The most distinctive residue at this site is a tryptophan, next to the Cys-Gly-Pro-Cys motif that gives thioredoxins their redox chemistry. Our target is thioredoxin from Flavobacteriaceae bacterium TMED42, and our binder is a nanobody of 119 residues. Every structure and every binding outcome in these notes comes from computer prediction, not from a laboratory measurement.

Target sequence: MKTAKYFSASWCGPCKMFKPVVQELINEGHSIEMIDVDENQELAQQYSIMSIPALVFEDDGKVVDSLLGATTKEDLVQRLS

Starting nanobody: QVQLQESGGGLVQSGGSLRLSCAASRNISILSRNGWYRQAPGNQRELVASISSDGITNYVDSVKGRFTISRDIAENTVYLQMNSLNPEDTAVYYCKGEEPLPDGVSFYWGKGTQVTVSS

Predicted structure:
Amino acid sequence: MKTAKYFSASWCGPCKMFKPVVQELINEGHSIEMIDVDENQELAQQYSIMSIPALVFEDDGKVVDSLLGATTKEDLVQRLS
Amino acid sequence: QVQLQESGGGLVQSGGSLRLSCAASRNISILSRNGWYRQAPGNQRELVASISSDGITNYVDSVKGRFTISRDIAENTVYLQMNSLNPEDTAVYYCKGEEPLPDGVSFYWGKGTQVTVSS
């Protein structure tokens, strides 16, 4: 099962601008978990997240790819397909 | 990559003062915002104070009037002056730096320094 984790924070301007794209994919049925790095410091550390926004793509719970920064809806759909 | 190193923590009696320092491995001017956070056992890390590159400061209500954040470009260091300490201020204090990127923000954490306030 292809899933993603979206790492962000409320103080991150680019994260706030990208959030609507991520929410749209969630509303369309894609499995994306939104993770605030300030509320989830241990998880962010486990995934070695040092910049945000960041996406980690998983297949059956195993990391298969990652992306730093914002991207397009089309790129995200392709990565989750 | 920026490395941050805290110092100045320790044990202090209630009502006392401490000054925390956060030395940066590279020119601190590349950071758009610096902050001090604290984490008591069993709690999430919380913002205590922040300062932007243009000098705008913010504080959590519980430390207003007691704590002062500052940056010193020449010393390449961020400070937290903590006055009128009470036992509720006991925590590990972490320094954070934020660096702007074209499509995001990089952030850097220090390893923390323990502050213990006895009654």
């Amino acid at each position: 099962m292809k899933t993603a984790k979206y790492f962000s924070a409320s103080w991150c301007g680019p994260c706030k601008m990208f959030k609507p794209v991520v929410q749209e994919l969630i509303n369309e049925g894609h499995s994306i978990e939104m993770i605030d790095v300030d509320e989830n410091q241990e998880l962010a550390q486990q995934y070695s997240i040092m910049s945000i926004p960041a996406l980690v793509f998983e297949d059956d719970g195993k990391v298969v790819d990652s992306l730093l920064g914002a991207t397009t809806k089309e790129d995200l759909v392709q990565r989750l397909s | 990559q920026v490395q941050l190193q805290e110092s100045g923590g320790g044990l202090v009696q209630s009502g006392g003062s401490l000054r925390l320092s956060c030395a940066a491995s590279r020119n601190i001017s590349i950071l758009s915002r610096n902050g001090w956070y604290r984490q008591a056992p069993g709690n999430q890390r919380e913002l205590v104070a922040s300062i932007s590159s243009d000098g705008i400061t913010n504080y959590v209500d519980s430390v207003k009037g007691r704590f002062t954040i500052s940056r010193d470009i020449a010393e390449n260091t961020v400070y937290l002056q903590m006055n009128s300490l009470n036992p509720e201020d006991t925590a590990v204090y972490y320094c954070k730096g934020e660096e702007p990127l074209p499509d995001g923000v990089s952030f850097y954490w220090g390893k923390g320094t323990q502050v213990t306030v006895s009654s």

Both chains are numbered sequentially, so the nanobody numbers do not follow an antibody scheme.

The tryptophan is the target's Trp11. Around it lie the loop residues Asp38 and Met50 to Pro53, with Gln41 on a nearby helix. In the starting model, most of the binder's contacts come from its third CDR loop, CDR3. Lys96 forms a salt bridge with the target's Asp38, while Glu98 and Val105 pack against Trp11. Val105 and Phe107 also make backbone-to-backbone hydrogen bonds, with Ile52 and Met50 respectively, and Phe107 covers the stretch from Ile49 to Ile52. From the framework, Gln1 reaches Met50 and Arg45 reaches Gln41.

Each variant below changes the working design, meaning the best one so far. Try to guess each outcome before reading on.

## Variant 1: Glu98→Pro

The swap is Glu98→Pro, in CDR3. In the working design, Glu98 lies against the target's Trp11.

The swap is predicted to be damaging, so the working design stays as it is. The model does not settle on a reliable placement for Pro98. A likely reason is size: proline's compact ring cannot extend as glutamate's longer side chain does.

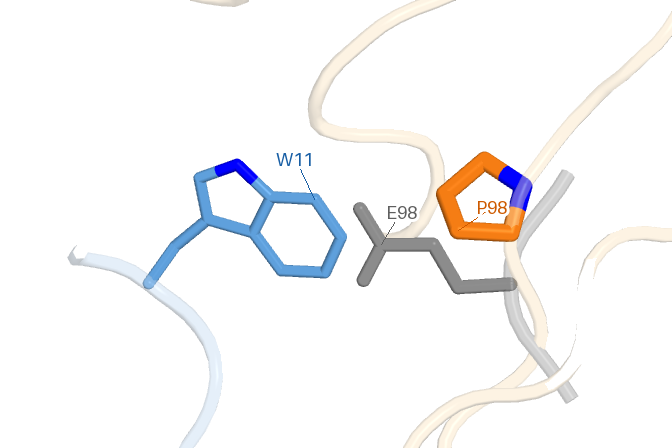
Close-up of Glu98→Pro near the target's Trp11, with the old side chain in gray, the new one in orange and the target residue in blue. Only one of the repeated predictions is pictured each time, with dashes for its possible hydrogen bonds; the text goes by what most predictions agree on, which may be fewer bonds.

## Variant 2: Lys96→Leu

This swap, Lys96→Leu, is at the start of CDR3. Lys96 carries a positive charge and forms a salt bridge with the target's Asp38.

It is predicted to diminish binding, and the working design keeps its lysine. Leu96 has no dependable modelled position. Leucine is uncharged, so it cannot replace the salt bridge, and that probably accounts for the loss.

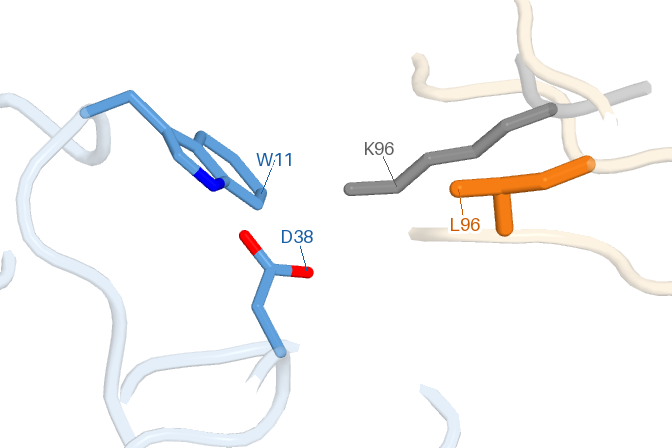
Close-up of Lys96→Leu, with the target's Trp11 and Asp38.

## Variant 3: Lys96→Arg

The same position is changed again, now by Lys96→Arg. The residue being replaced is still the lysine paired with the target's Asp38.

This swap is predicted to be beneficial, and Arg96 enters the working design. The salt bridge to Asp38 is still there, so the contacts alone do not explain the gain. Perhaps arginine's larger charged group suits this acidic partner better.

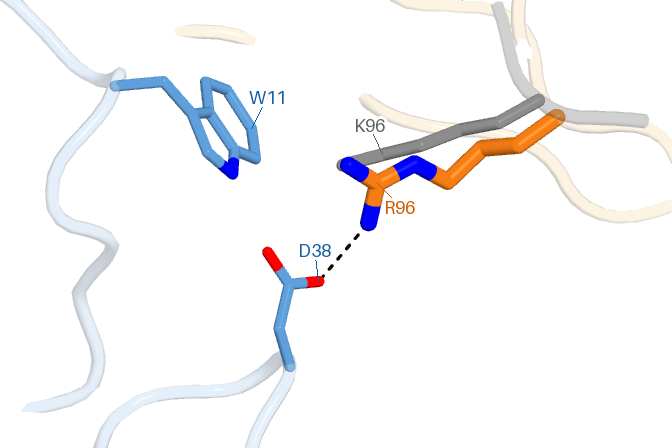
Close-up of Lys96→Arg, with the target's Trp11 and Asp38.

## Variant 4: Ser106→Trp

Here the swap is Ser106→Trp, late in CDR3. Ser106 is small and polar, and makes only slight contact with the target's Met50 and Ser51.

Binding is predicted to suffer badly: the swap is strongly damaging, and the working design is unchanged. No trustworthy position emerges for Trp106. Tryptophan is far larger than serine, and there may be too little room for it here.

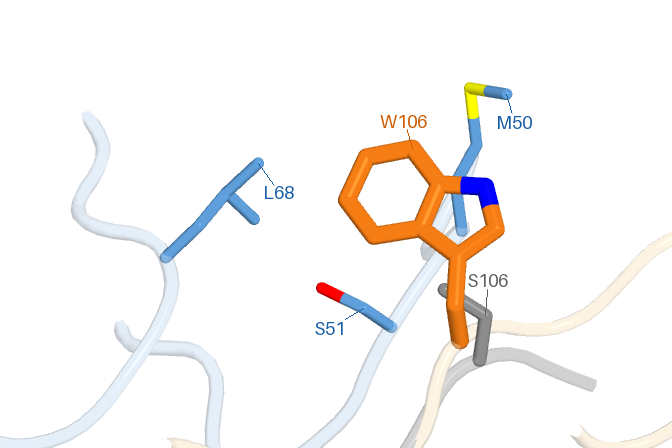
Close-up of Ser106→Trp, with the target's Met50, Ser51 and Leu68.

## Variant 5: Ser106→Asn

Ser106→Asn tests a smaller polar side chain at the same place. The serine's light contact with the target's Met50 and Ser51 is again what is at stake.

The swap is predicted to be deleterious, though less severely than the tryptophan, and Ser106 stays. The model is unsure where Asn106 goes. Asparagine is polar and only modestly larger than serine, so the contacts offer no clear explanation.

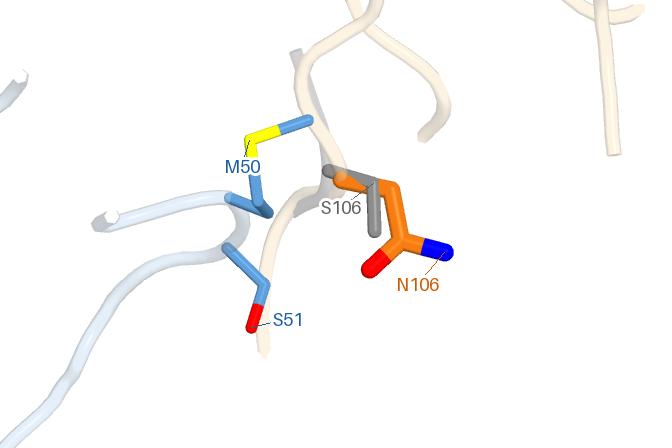
Close-up of Ser106→Asn, with the target's Met50 and Ser51.

## Variant 6: Phe107→Arg

The swap is Phe107→Arg, also in CDR3. In the working design, Phe107 packs against the target's Val37, Ile49, Met50, Ser51 and Ile52, and its backbone hydrogen-bonds with that of Met50.

This is predicted to be highly damaging, so Phe107 remains. Arg107 has no confident placement. Most of the residues around Phe107 are nonpolar, and a charged side chain is probably a poor match for them.

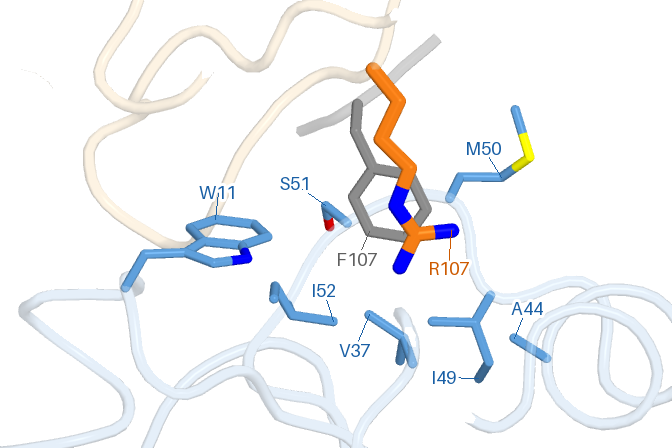
Close-up of Phe107→Arg, with the target's Trp11, Val37, Ala44, Ile49, Met50, Ser51 and Ile52.

## Variant 7: Leu101→Glu

Leu101→Glu puts a negative charge in the middle of CDR3. Leu101 only grazes the target's Ser51.

The swap is predicted to be neutral, and the working design is not changed. Glu101 makes no lasting contact with the target. The leucine contributed little contact to begin with, which may be why losing it costs so little.

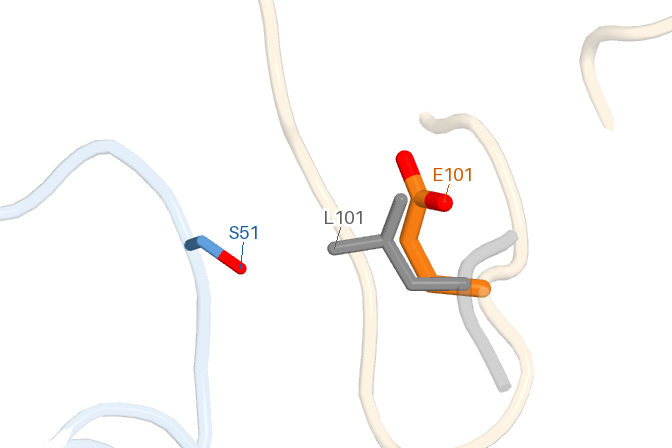
Close-up of Leu101→Glu, with the target's Ser51.

## Variant 8: Ser106→Gln

Back at position 106, the swap is Ser106→Gln. The serine still has only its slight contact with the target's Met50 and Ser51.

The swap is predicted to be tolerated, with no real change in binding, so serine stays. The side chain of Gln106 hydrogen-bonds to the backbone of Met50. Elsewhere, Arg45 gains packing on Gln45 but loses its backbone hydrogen bond to Gln41; Phe107 gains Trp11 but gives up Ile49 and Ser51; and the binder's Trp109 now packs on Met50. These gains and losses may roughly cancel.

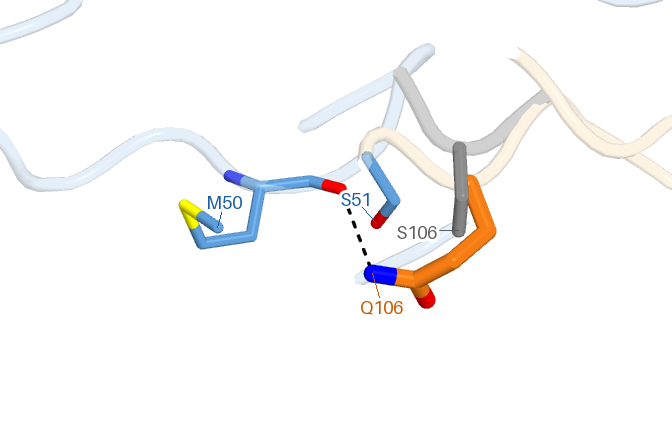
Close-up of Ser106→Gln, with the target's Met50 and Ser51.

## Variant 9: Phe107→Leu

The swap is Phe107→Leu, replacing an aromatic side chain with a smaller aliphatic one. Phe107 packs across the target's Val37, Ile49, Met50, Ser51 and Ile52, and has its backbone hydrogen bond with Met50.

The swap is predicted to be advantageous, and Leu107 joins Arg96 in the working design. Leu107 packs on Trp11 instead and keeps the backbone bond with Met50, while the neighbouring Val105 gains contact with Cys12. Fewer residues are touched, so contact number does not explain the gain; a smaller nonpolar side chain may simply fit better.

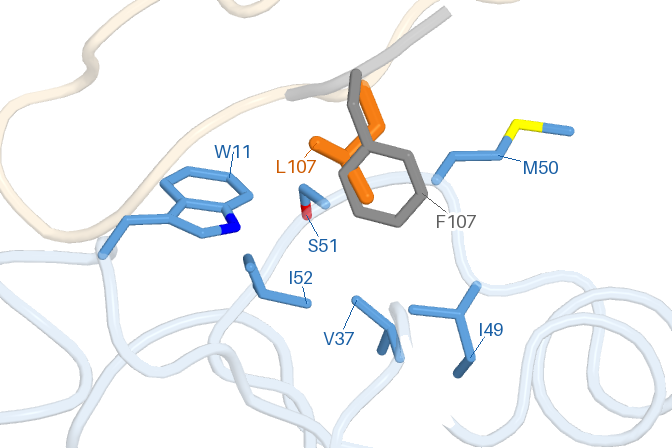
Close-up of Phe107→Leu, with the target's Trp11, Val37, Ile49, Met50, Ser51 and Ile52.

## Variant 10: Arg96→Lys

Arg96→Lys restores the original lysine, now alongside Leu107. Arg96 holds the salt bridge with the target's Asp38.

The swap is predicted to be damaging, so arginine stays. Lys96 still forms the salt bridge, and the binder's Trp109 even gains packing on Gln41. The listed contacts therefore do not explain the loss, but the preference for arginine agrees with variant 3.

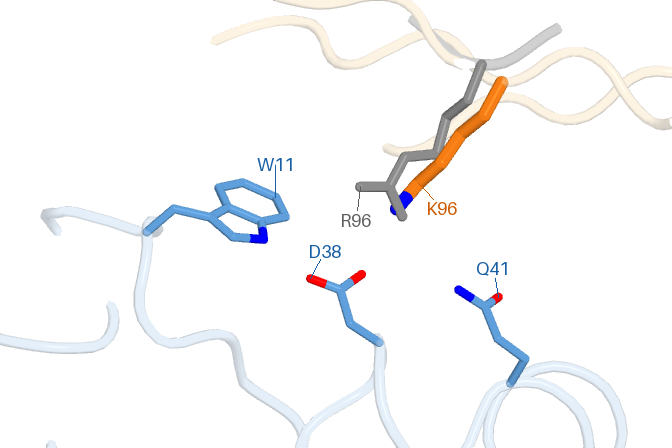
Close-up of Arg96→Lys, with the target's Trp11, Asp38 and Gln41.

## Variant 11: Asp103→Leu

The swap is Asp103→Leu, in CDR3. Asp103 lightly touches the target's Pro14, Ile52, Pro53, Gly69 and Ala70.

It is predicted to be neutral, and the aspartate is kept. Leu103 packs on Gly69, and its backbone hydrogen-bonds with that of Ala70. The contacts do not show why these additions bring no predicted benefit.

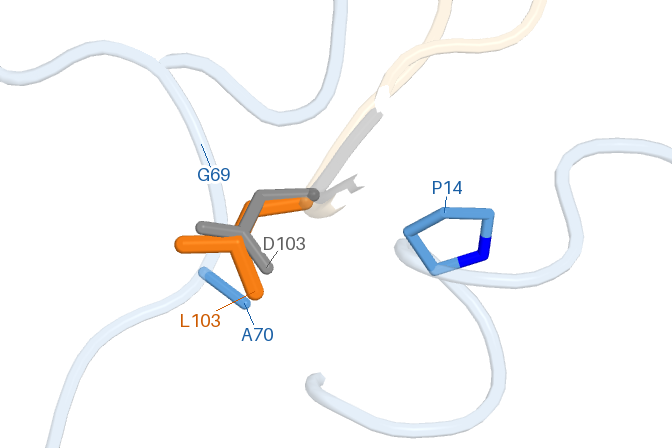
Close-up of Asp103→Leu, with the target's Pro14, Gly69 and Ala70.

## Variant 12: Arg96→Glu

Arg96→Glu reverses the charge at position 96. The arginine it replaces is in a salt bridge with the target's Asp38.

The swap is predicted to be severely deleterious, and Arg96 remains. Glu96 only brushes Trp11. New contacts appear elsewhere: Arg33 packs on Trp11, Tyr37 hydrogen-bonds to Asp38, and the backbones of Asp103 and the target's Ala70 pair. They do not rescue the prediction, probably because two negative charges, Glu96 and Asp38, repel each other.

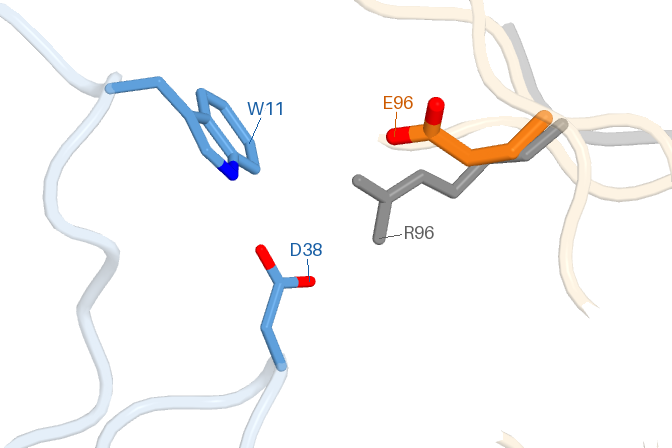
Close-up of Arg96→Glu, with the target's Trp11 and Asp38.

## Variant 13: Leu107→Val

The swap is Leu107→Val, between two aliphatic residues. Leu107 packs on the target's Trp11 and shares a backbone hydrogen bond with Met50.

Binding is predicted to diminish greatly, so the leucine stays. Val107 cannot be placed with confidence. Valine is nonpolar too, but shorter, and may not fill the space that leucine does.

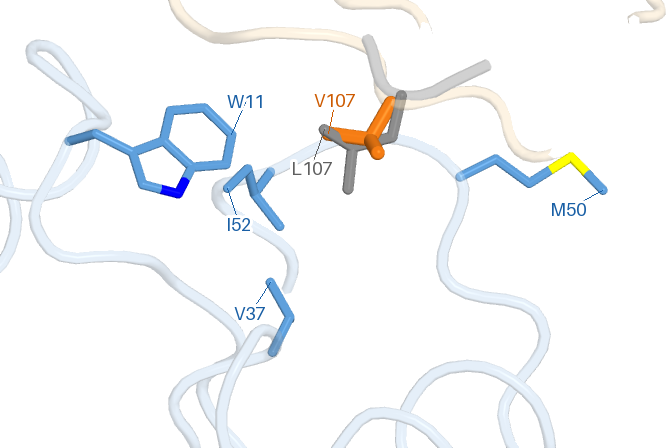
Close-up of Leu107→Val, with the target's Trp11, Val37, Met50 and Ile52.

## Variant 14: Val105→Leu

Val105→Leu makes the opposite change in size two positions earlier. Val105 packs on the target's Trp11 and Cys12, and its backbone hydrogen-bonds with that of Ile52.

The swap is predicted to be very damaging, and Val105 stays. The modelled position of Leu105 is not reliable. The extra length of leucine may be hard to accommodate here.

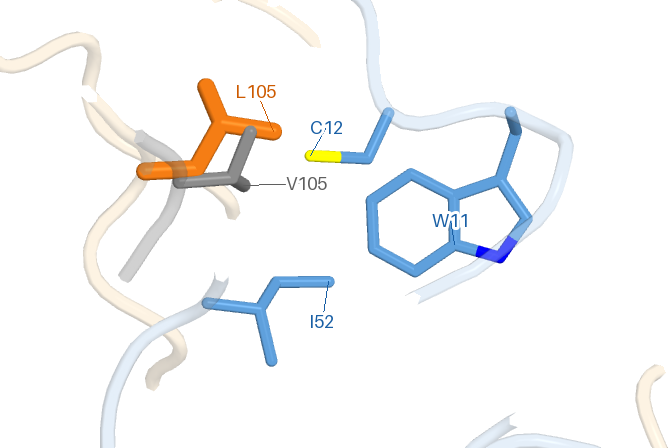
Close-up of Val105→Leu, with the target's Trp11, Cys12 and Ile52.

## Variant 15: Arg96→Thr

The swap is Arg96→Thr, once more at the residue that forms the salt bridge with the target's Asp38.

It is predicted to diminish binding sharply, leaving the working design as it was. Thr96 has no well-defined pose. Threonine is short and uncharged, so it cannot form the salt bridge, the likeliest reason for the drop.

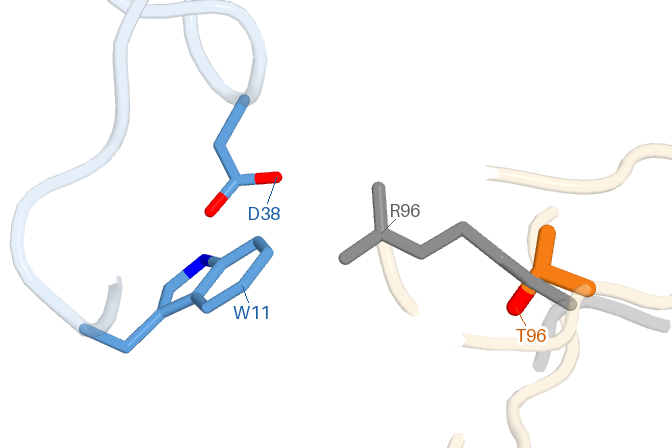
Close-up of Arg96→Thr, with the target's Trp11 and Asp38.

## Variant 16: Gly104→Tyr

Gly104→Tyr adds a large aromatic side chain to CDR3 where there was none. Gly104 makes only faint contact with the target's Pro14, Ile52 and Pro53.

The swap is predicted to boost binding, and Tyr104 enters the working design. Tyr104 packs on Ser51 and Leu68, and Ser106 gains a hydrogen bond to Ser51, although Val105 loses its packing on Cys12. The likely reason is the added surface of the tyrosine ring, which glycine cannot offer.

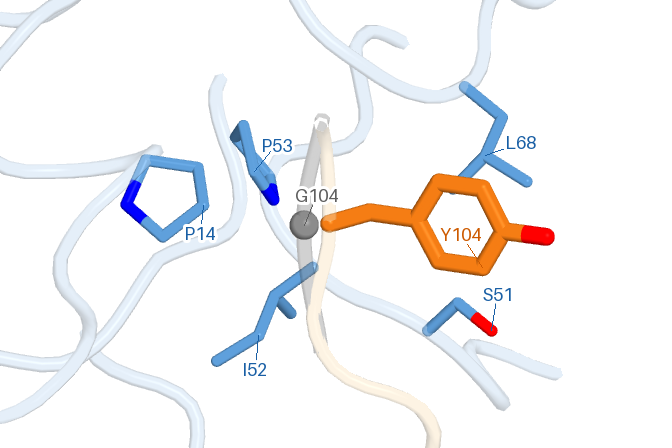
Close-up of Gly104→Tyr, with the target's Pro14, Ser51, Ile52, Pro53 and Leu68.

## The final design

The last working design is also the best overall. It carries Lys96→Arg, Phe107→Leu and Gly104→Tyr, and its predicted improvement over the start is large, though the modelled interface is only moderately confident.

Final nanobody: QVQLQESGGGLVQSGGSLRLSCAASRNISILSRNGWYRQAPGNQRELVASISSDGITNYVDSVKGRFTISRDIAENTVYLQMNSLNPEDTAVYYCRGEEPLPDYVSLYWGKGTQVTVSS

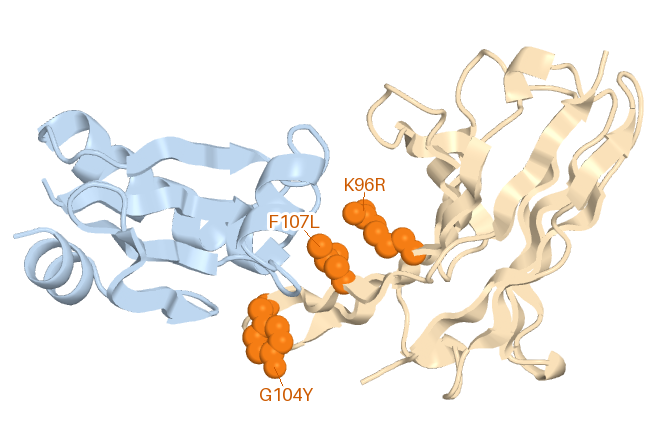
The whole final complex, with the target in pale blue, the binder in pale orange and the side chains that differ from the start as orange spheres.

## What this target wants from a binder

The predictions favor a positive charge at position 96, facing the target's Asp38. Arginine is preferred to lysine in both backgrounds tested, while leucine, threonine and especially glutamate are best avoided.

Beside Trp11, they favor nonpolar side chains of particular sizes: valine at 105 rather than leucine, and leucine at 107 rather than phenylalanine, valine or arginine. The backbone hydrogen bonds of these two residues, with Ile52 and Met50, persist in the final model and seem worth preserving. Glu98 also packs on Trp11, and the one replacement tried, proline, is unfavorable.

At position 104, tyrosine is favored over glycine, packing on Ser51 and Leu68. Position 106 suits the small, polar serine; glutamine is tolerated, but asparagine and tryptophan are not. Positions 101 and 103 look permissive, on the evidence of one swap each. Arg45, never varied here, hydrogen-bonds to Gln41 in the final model and is a reasonable residue to keep.